Interviewer: The target is the Escherichia coli regulatory protein FanB: MYIDNYLIMRKINMEETILSLTSYQLRPGKVDKKQFVLLIDVSSIRSYKVINALEDYFVNGKNRKEICDNHKINQGYLSLKIRELQDISLRIYNISHCI

The starting binder is: NEIKKVEKKHKRVGSKLLSVSKDENASKDSLVLAYFDLQNFYEEVKDSDIADNPEVKKILKQLELSIEEFLKKFAKEFQ

Structure prediction before any mutation:
């Protein structure tokens, strides 16, 4: 596979642009632990099993299959909880621009 | 079956993204949410047990192209 430095740099720049515009986008392995704890606190998620799985995804950057195998959690259910935290982060971002 | 579920969701996610991308009145939040759905689906399929299946690999390739096209449009319209 041939990867041109221009194409790689262009893809990185586009992703950084989206992160800048939606600064609360939660990407796997890129969420600070303190931020993750706060997100869980304002959510309705209270299961330690689910919280630990989400930490592995957002804070530690483990892939979805590894997480599901390790925590005995359904992949569809994990995807729903990932989206739940992403939605919360977007709502927080929108509110922060009103105050 | 798992492959059919992936094919069905691919059509649903792709149709939504295309519709939102073509709507000149679409809000920024609608574009971001559609992108989250596309990215989450791509990762879900990429990390699945069926990712090596030839039909699923075709879907993964199509999703990669859709992500790249969305990022081009998003960067153009929202900086």
């Amino acid at each position: 596979m041939y990867i041109d430095n221009y194409l790689i740099m262009r893809k990185i720049n586009m992703e950084e642009t989206i992160l800048s515009l939606t600064s609360y986008q939660l990407r796997p392995g890129k969420v600070d632990k303190k931020q993750f704890v706060l997100l869980i606190d304002v959510s309705s998620i209270r299961s330690y099993k689910v919280i630990n799985a989400l930490e592995d995804y957002f804070v530690n950057g483990k892939n979805r299959k590894e997480i599901c195998d390790n925590h005995k959690i359904n992949q569809g259910y994990l995807s729903l909880k990932i989206r739940e935290l992403q939605d919360i982060s977007l709502r927080i971002y929108n509110i922060s621009h009103c105050i | 079956n798992e492959i059919k579920k992936v094919e069905k969701k691919h059509k649903r996610v792709g149709s939504k993204l295309l519709s939102v991308s073509k709507d000149e009145n679409a809000s920024k939040d609608s574009l971001v949410l559609a992108y989250f759905d596309l990215q989450n689906f791509y990762e879900e399929v990429k990390d699945s047990d069926i990712a090596d299946n030839p039909e699923v690999k075709k879907i993964l390739k199509q999703l990669e192209l859709s992500i790249e096209e969305f990022l081009k449009k998003f960067a153009k319209e929202f900086q």

Every structure and change in binding here is a prediction, not a measurement.

If we swap in E68->M on binder helix 3, is the binder predicted to hold on any differently?

Designer: The starting design has no reliable bound position, so E68 has no contacts to name. The predicted hold weakens, and the variant is just as hard to place, leaving the cause unclear.

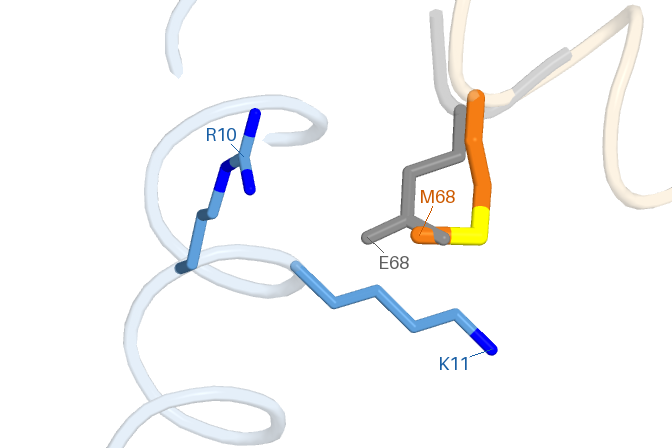
E68->M near target R10 and K11, with the old side chain gray, the new one orange and target residues blue. Only one of the repeated predictions is pictured each time, with dashes for its possible hydrogen bonds; the discussion ignores those that don't recur across predictions.

Interviewer: What would you anticipate from Y35->F + E43->D on helix 2?

Designer: Neither old residue has a definable contact. I expect a decline, with no dependable interface to explain it.

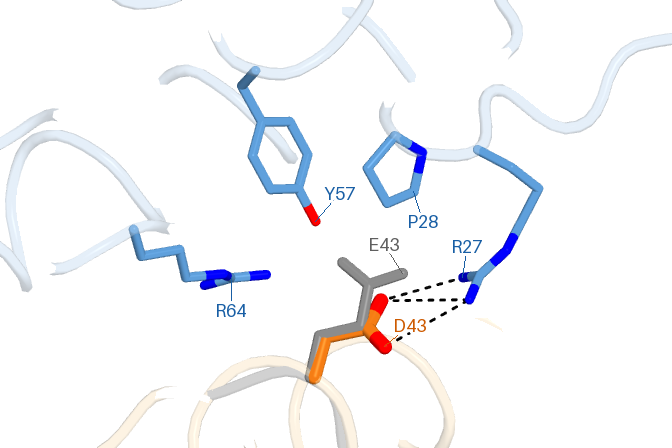
E43->D with target R27, P28, Y57 and R64.

Interviewer: Imagine changing only L71->A on helix 3. How would affinity compare?

Designer: L71's partners are likewise unknown. Predicted affinity is lower, and the placement remains uncertain. The starting design stays the baseline.

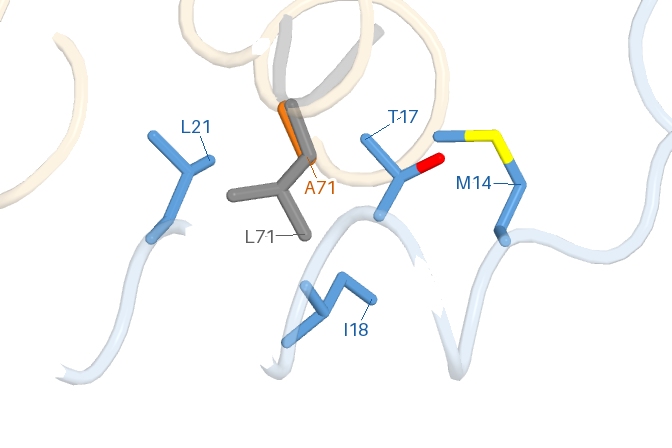
L71->A with target M14, T17, I18 and L21.

Interviewer: Does the binder attach better after D29->N + F41->L + E68->M, across helices 2 and 3?

Designer: The old residues have no assignable contacts. Yes, it is predicted to attach better, and this becomes the baseline. A credible interface appears, with N29 resting against target L90 and hydrogen bonding to target N94, while L41 and M68 make no consistent contact. A neutral amide may suit that leucine's neighborhood better than a charge, but the trial isolates no single edit.

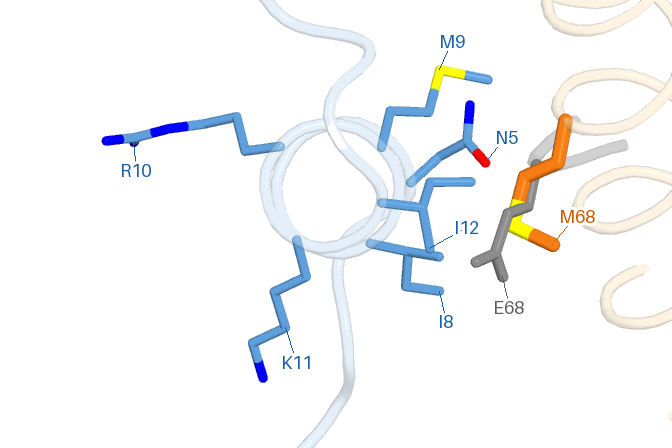
E68->M with target residues including M9, R10 and K11.

Interviewer: Binder Y35 now lies against target L21. Does Y35->F bring stronger binding than the baseline?

Designer: No, predicted binding weakens greatly, and the binder can no longer be placed reliably. Only a hydroxyl is removed, suggesting that this polar group matters, though the leucine contact doesn't explain why.

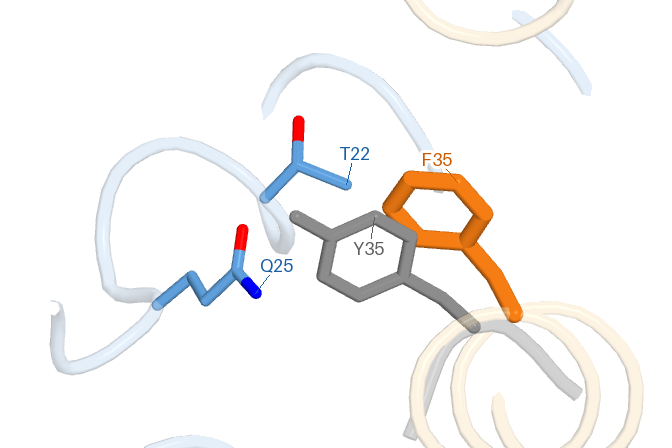
Y35->F with target T22 and Q25.

Interviewer: Binder K72, on helix 3, touches target M14. If we swap in Y35->F + K72->E, does the hold change?

Designer: It probably loses hold in the prediction. No trustworthy contacts emerge, but the missing hydroxyl could again be responsible.

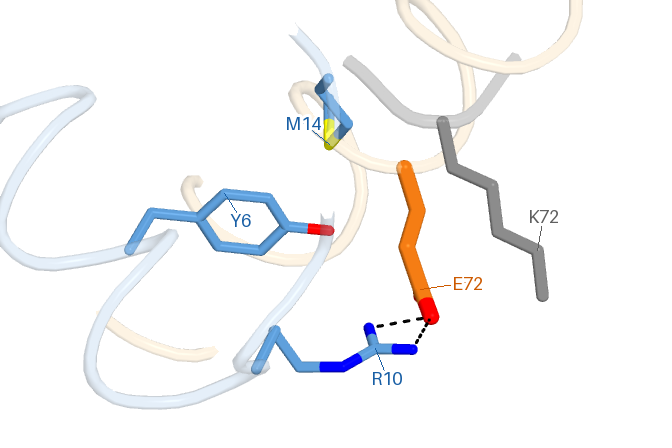
K72->E with target Y6, R10 and M14.

Interviewer: What would you anticipate from E43->D + K72->E? Binder E43 hydrogen bonds to target Y57 and forms a salt bridge with target R64.

Designer: Essentially no predicted change, so the baseline stays. The shorter D43 only grazes those partners, while E72 pairs with target R10 and still touches target M14. Contacts elsewhere come and go. The effects may cancel, or each may be small.

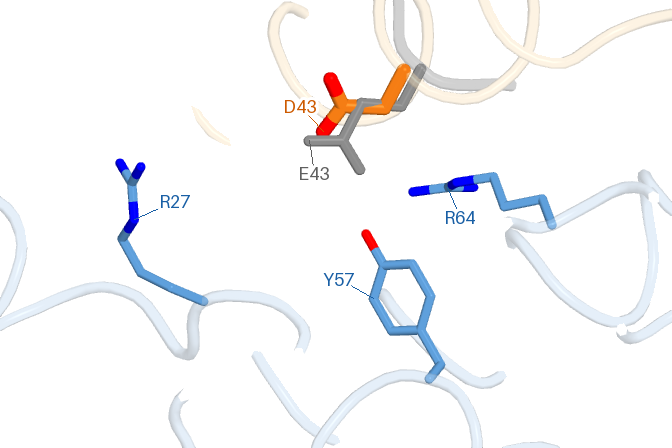
E43->D with target R27, Y57 and R64.

Interviewer: Imagine N29->D + N40->D + I67->A. How would affinity compare?

Designer: N29 meets target L90 and N94. N40, on helix 2, hydrogen bonds to target R64 and the backbone of target S79, while I67, on helix 3, has no regular target partner. Predicted affinity is far lower, with no settled interface. Turning two contacting amides into acids may be the cause, but the edits can't be separated here.

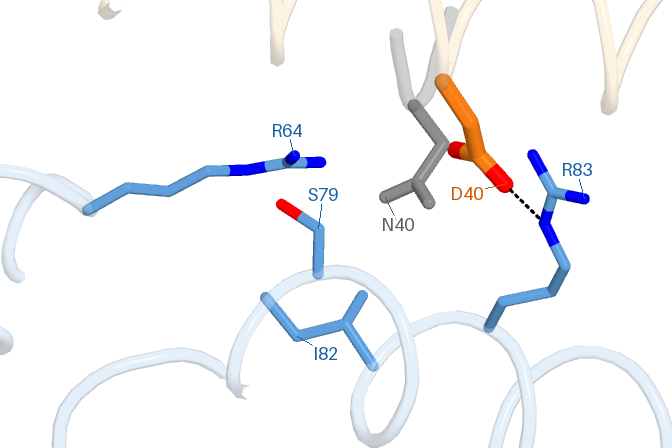
N40->D with target R64, S79, I82 and R83.

Interviewer: Does the binder attach better with N40->E alone, at that link to target R64 and S79?

Designer: No, it is predicted to attach far less well, and its position becomes uncertain. An acid might seem suited to arginine, but glutamate is longer and cannot donate a hydrogen bond, which the target's backbone may need.

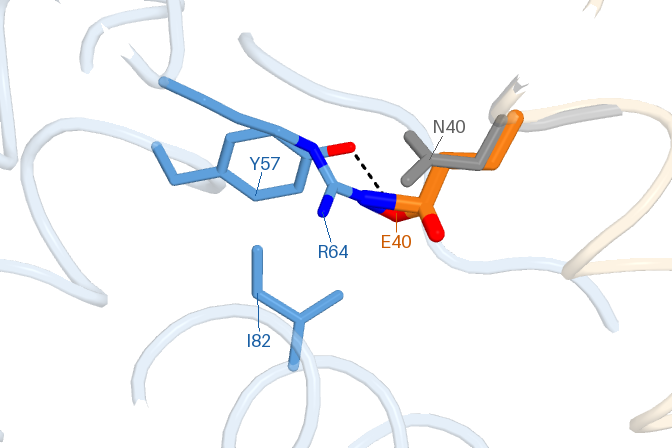
N40->E with target Y57, R64 and I82.

Interviewer: Does N40->D + Y42->K + M68->T strengthen binding?

Designer: Only N40 has steady target contacts, those same bonds; Y42 on helix 2 and M68 on helix 3 have none. Predicted binding weakens sharply, leaving no clear arrangement. Losing the amide is a plausible cause, though the other edits may contribute.

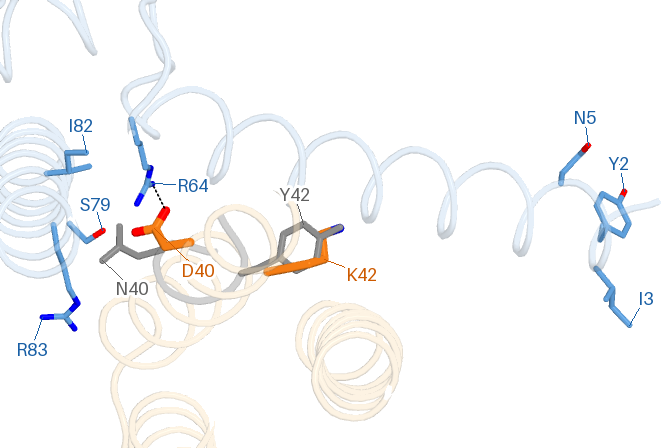
N40->D + Y42->K with target residues including Y2, R64, S79 and R83.

Interviewer: If we swap in only K72->E, where the lysine touches target M14, is the hold different?

Designer: Not really; the modelled hold is about the same, and the edit isn't kept. E72 gains a salt bridge with target R10 but gives up the methionine contact. Together with shifts elsewhere, that looks like an even trade.

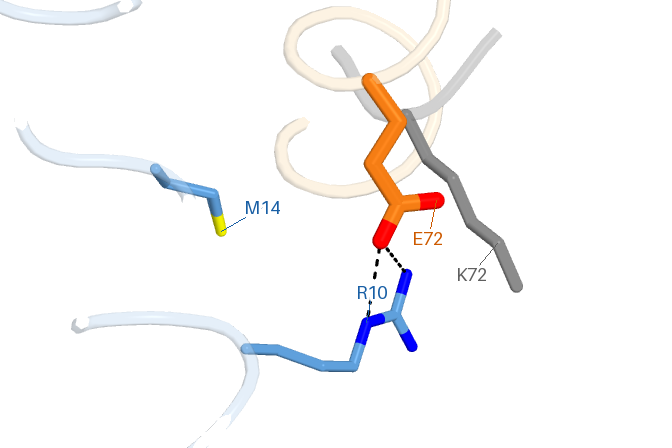
K72->E with target R10 and M14.

Interviewer: What would you anticipate from N40->D by itself, given the asparagine's bonds to target R64 and S79?

Designer: A large predicted decline, with no dependable placement. Aspartate is nearly the same size as asparagine, so length alone can't explain why both acids fare badly. The likelier problem is losing a hydrogen bond donor or bringing a charge against the target's backbone.

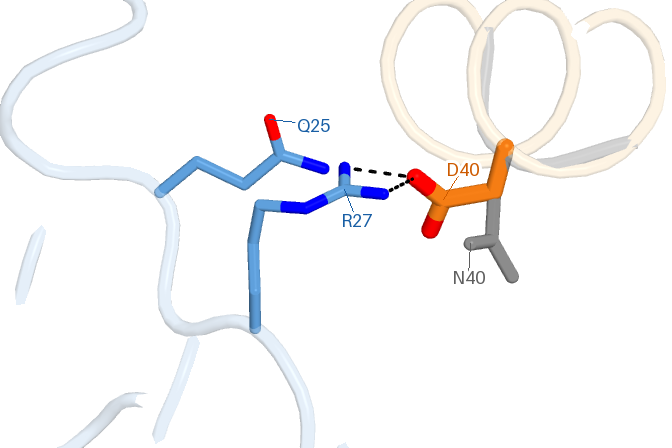
N40->D with target Q25 and R27, the old binder overlaid on the new pose.

Interviewer: Imagine V32->I + E43->D on helix 2. V32 sits against target Y24 and L90, and E43 bonds to target Y57 and R64. How would affinity compare?

Designer: Predicted affinity is higher, making this the baseline. I32 keeps both partners, while D43 loses its polar bonds but still touches target R64. Binder F36 gains contact with target R83, and binder F74 replaces F78 against target L21. The larger isoleucine may fill its hydrophobic patch better, though it hasn't been tried alone.

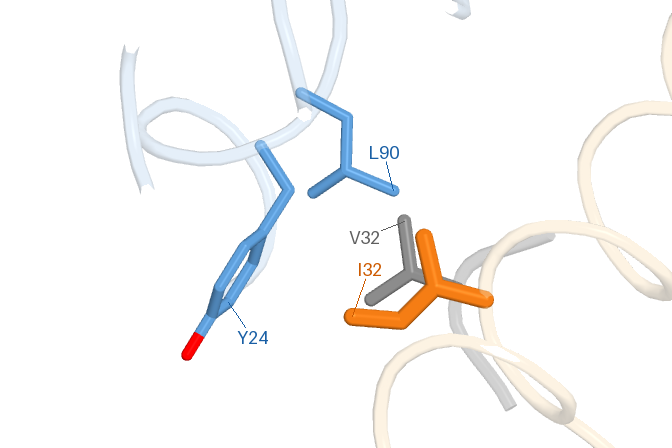
V32->I with target Y24 and L90.

Interviewer: In this baseline, neither K72 nor helix 1's L17 consistently touches the target. Does the binder attach better after L17->A + K72->E?

Designer: Yes, it is predicted to attach better, and both edits carry forward. A17 makes no steady contact, while E72 forms a salt bridge with target R10 and meets target M14. Those contacts may help, but K72->E made little difference earlier, so the alanine or the changed background could matter.

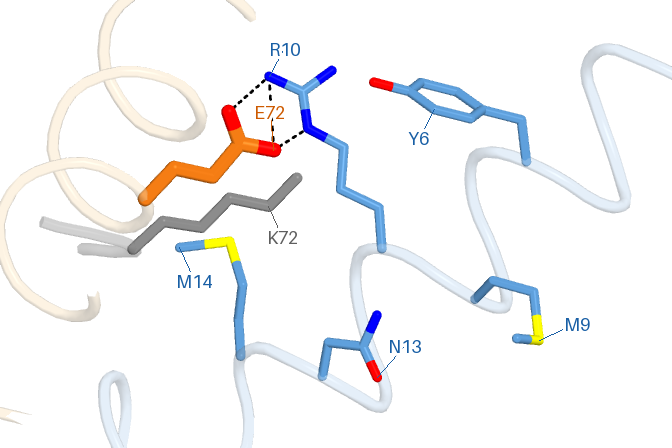
K72->E with target residues including Y6, R10 and M14.

Interviewer: Does E72->I, replacing that partner of target R10 and M14, bring stronger binding?

Designer: Yes, computed binding is stronger, and this becomes the baseline. I72 only brushes target T17, and both it and binder M68 are out of contact with target R10. However, binder Y35 now touches target T22 and hydrogen bonds to target Q25, and binder F74 reaches target S20. The benefit may come from the binder settling differently.

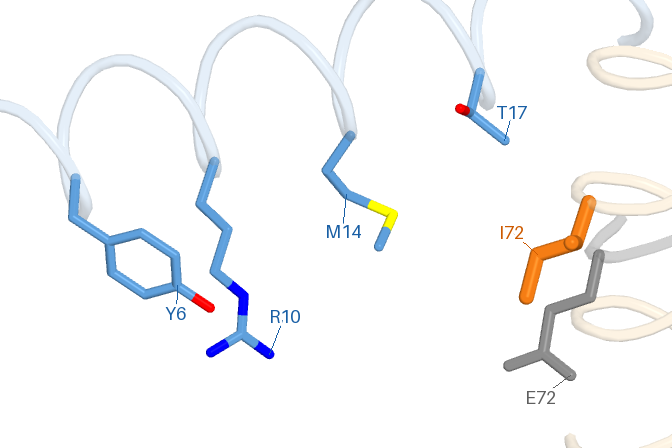
E72->I with target Y6, R10, M14 and T17.

Interviewer: Binder F36, on helix 2, nestles among target Y24, Q25, R83, Q86 and L90, and A75, on helix 3, meets target T17. If we swap in F36->D + A75->Q, does the hold change?

Designer: Yes, the predicted hold is far weaker, with no reliable interface. Putting a charge where a ring was packed is probably costly, and glutamine may crowd the threonine, but their shares are unknown.

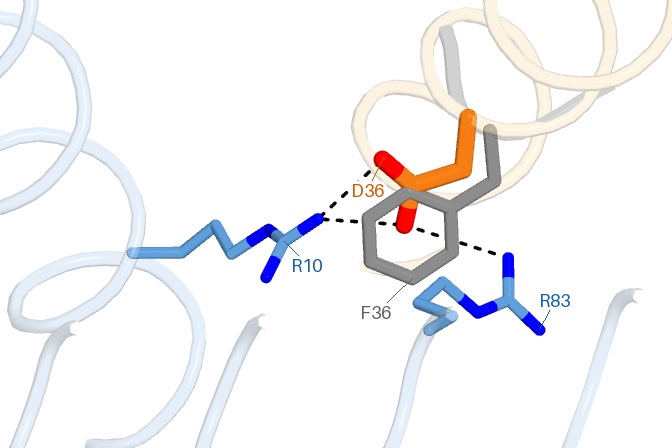
F36->D with target R10 and R83.

Interviewer: What would you anticipate from F36->W + I72->E, with F36 in that same pocket and I72 grazing target T17?

Designer: A steep predicted decline, and the placement becomes doubtful. Tryptophan may be too bulky there, but I72->E also undoes a favorable edit, so the ring can't take all the blame.

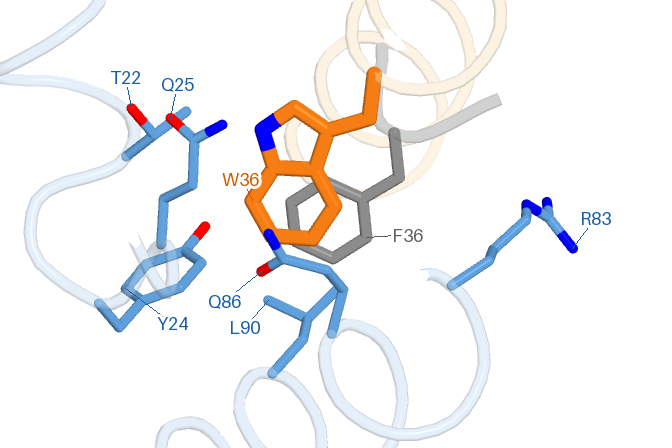
F36->W with target T22, Y24, Q25, R83, Q86 and L90.

Interviewer: Which design is best overall?

Designer: The one carrying L17->A + D29->N + V32->I + F41->L + E43->D + E68->M + K72->I, which is predicted to bind far better than the start. Its sequence is: NEIKKVEKKHKRVGSKALSVSKDENASKNSLILAYFDLQNLYDEVKDSDIADNPEVKKILKQLELSIMEFLIKFAKEFQ

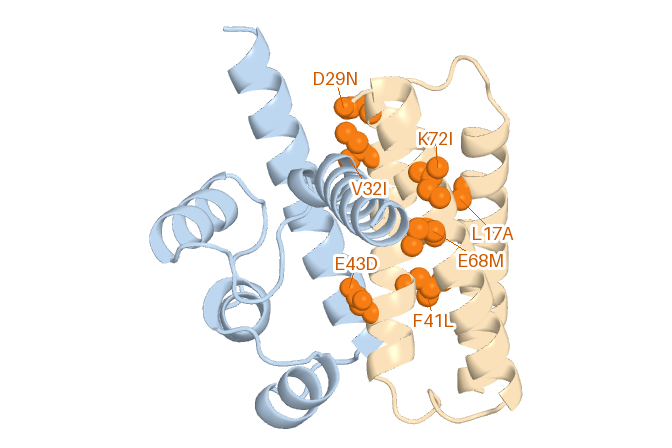
The final complex, with the target pale blue, the binder pale orange and side chains that differ from the start as orange spheres.

Interviewer: What does this target want from a binder?

Designer: The predictions favor an interface carried mainly by helix 2. Its hydrophobic center has I32, L33 and F36 around target L90, with I32 and F36 also against target Y24. Helix 3 adds nonpolar L71, F74 and A75 along the target's stretch from T17 to Y24.

The clearest preferences are for tyrosine at binder position 35, where it hydrogen bonds to target Q25, and asparagine at 40, linking target R64 and S79. Isoleucine is favored over glutamate at 72, despite the lost salt bridge. Around these, binder K28, N29 and E44 hydrogen bond to target Y24, N94 and S79 respectively, and binder D37 and D49 pair with target R83 and K65, though none of these is tested alone.

The predictions argue against an acid at binder position 40, even beside an arginine, and against removing the hydroxyl at 35. Less certainly, they also disfavor an acid or a larger ring at 36.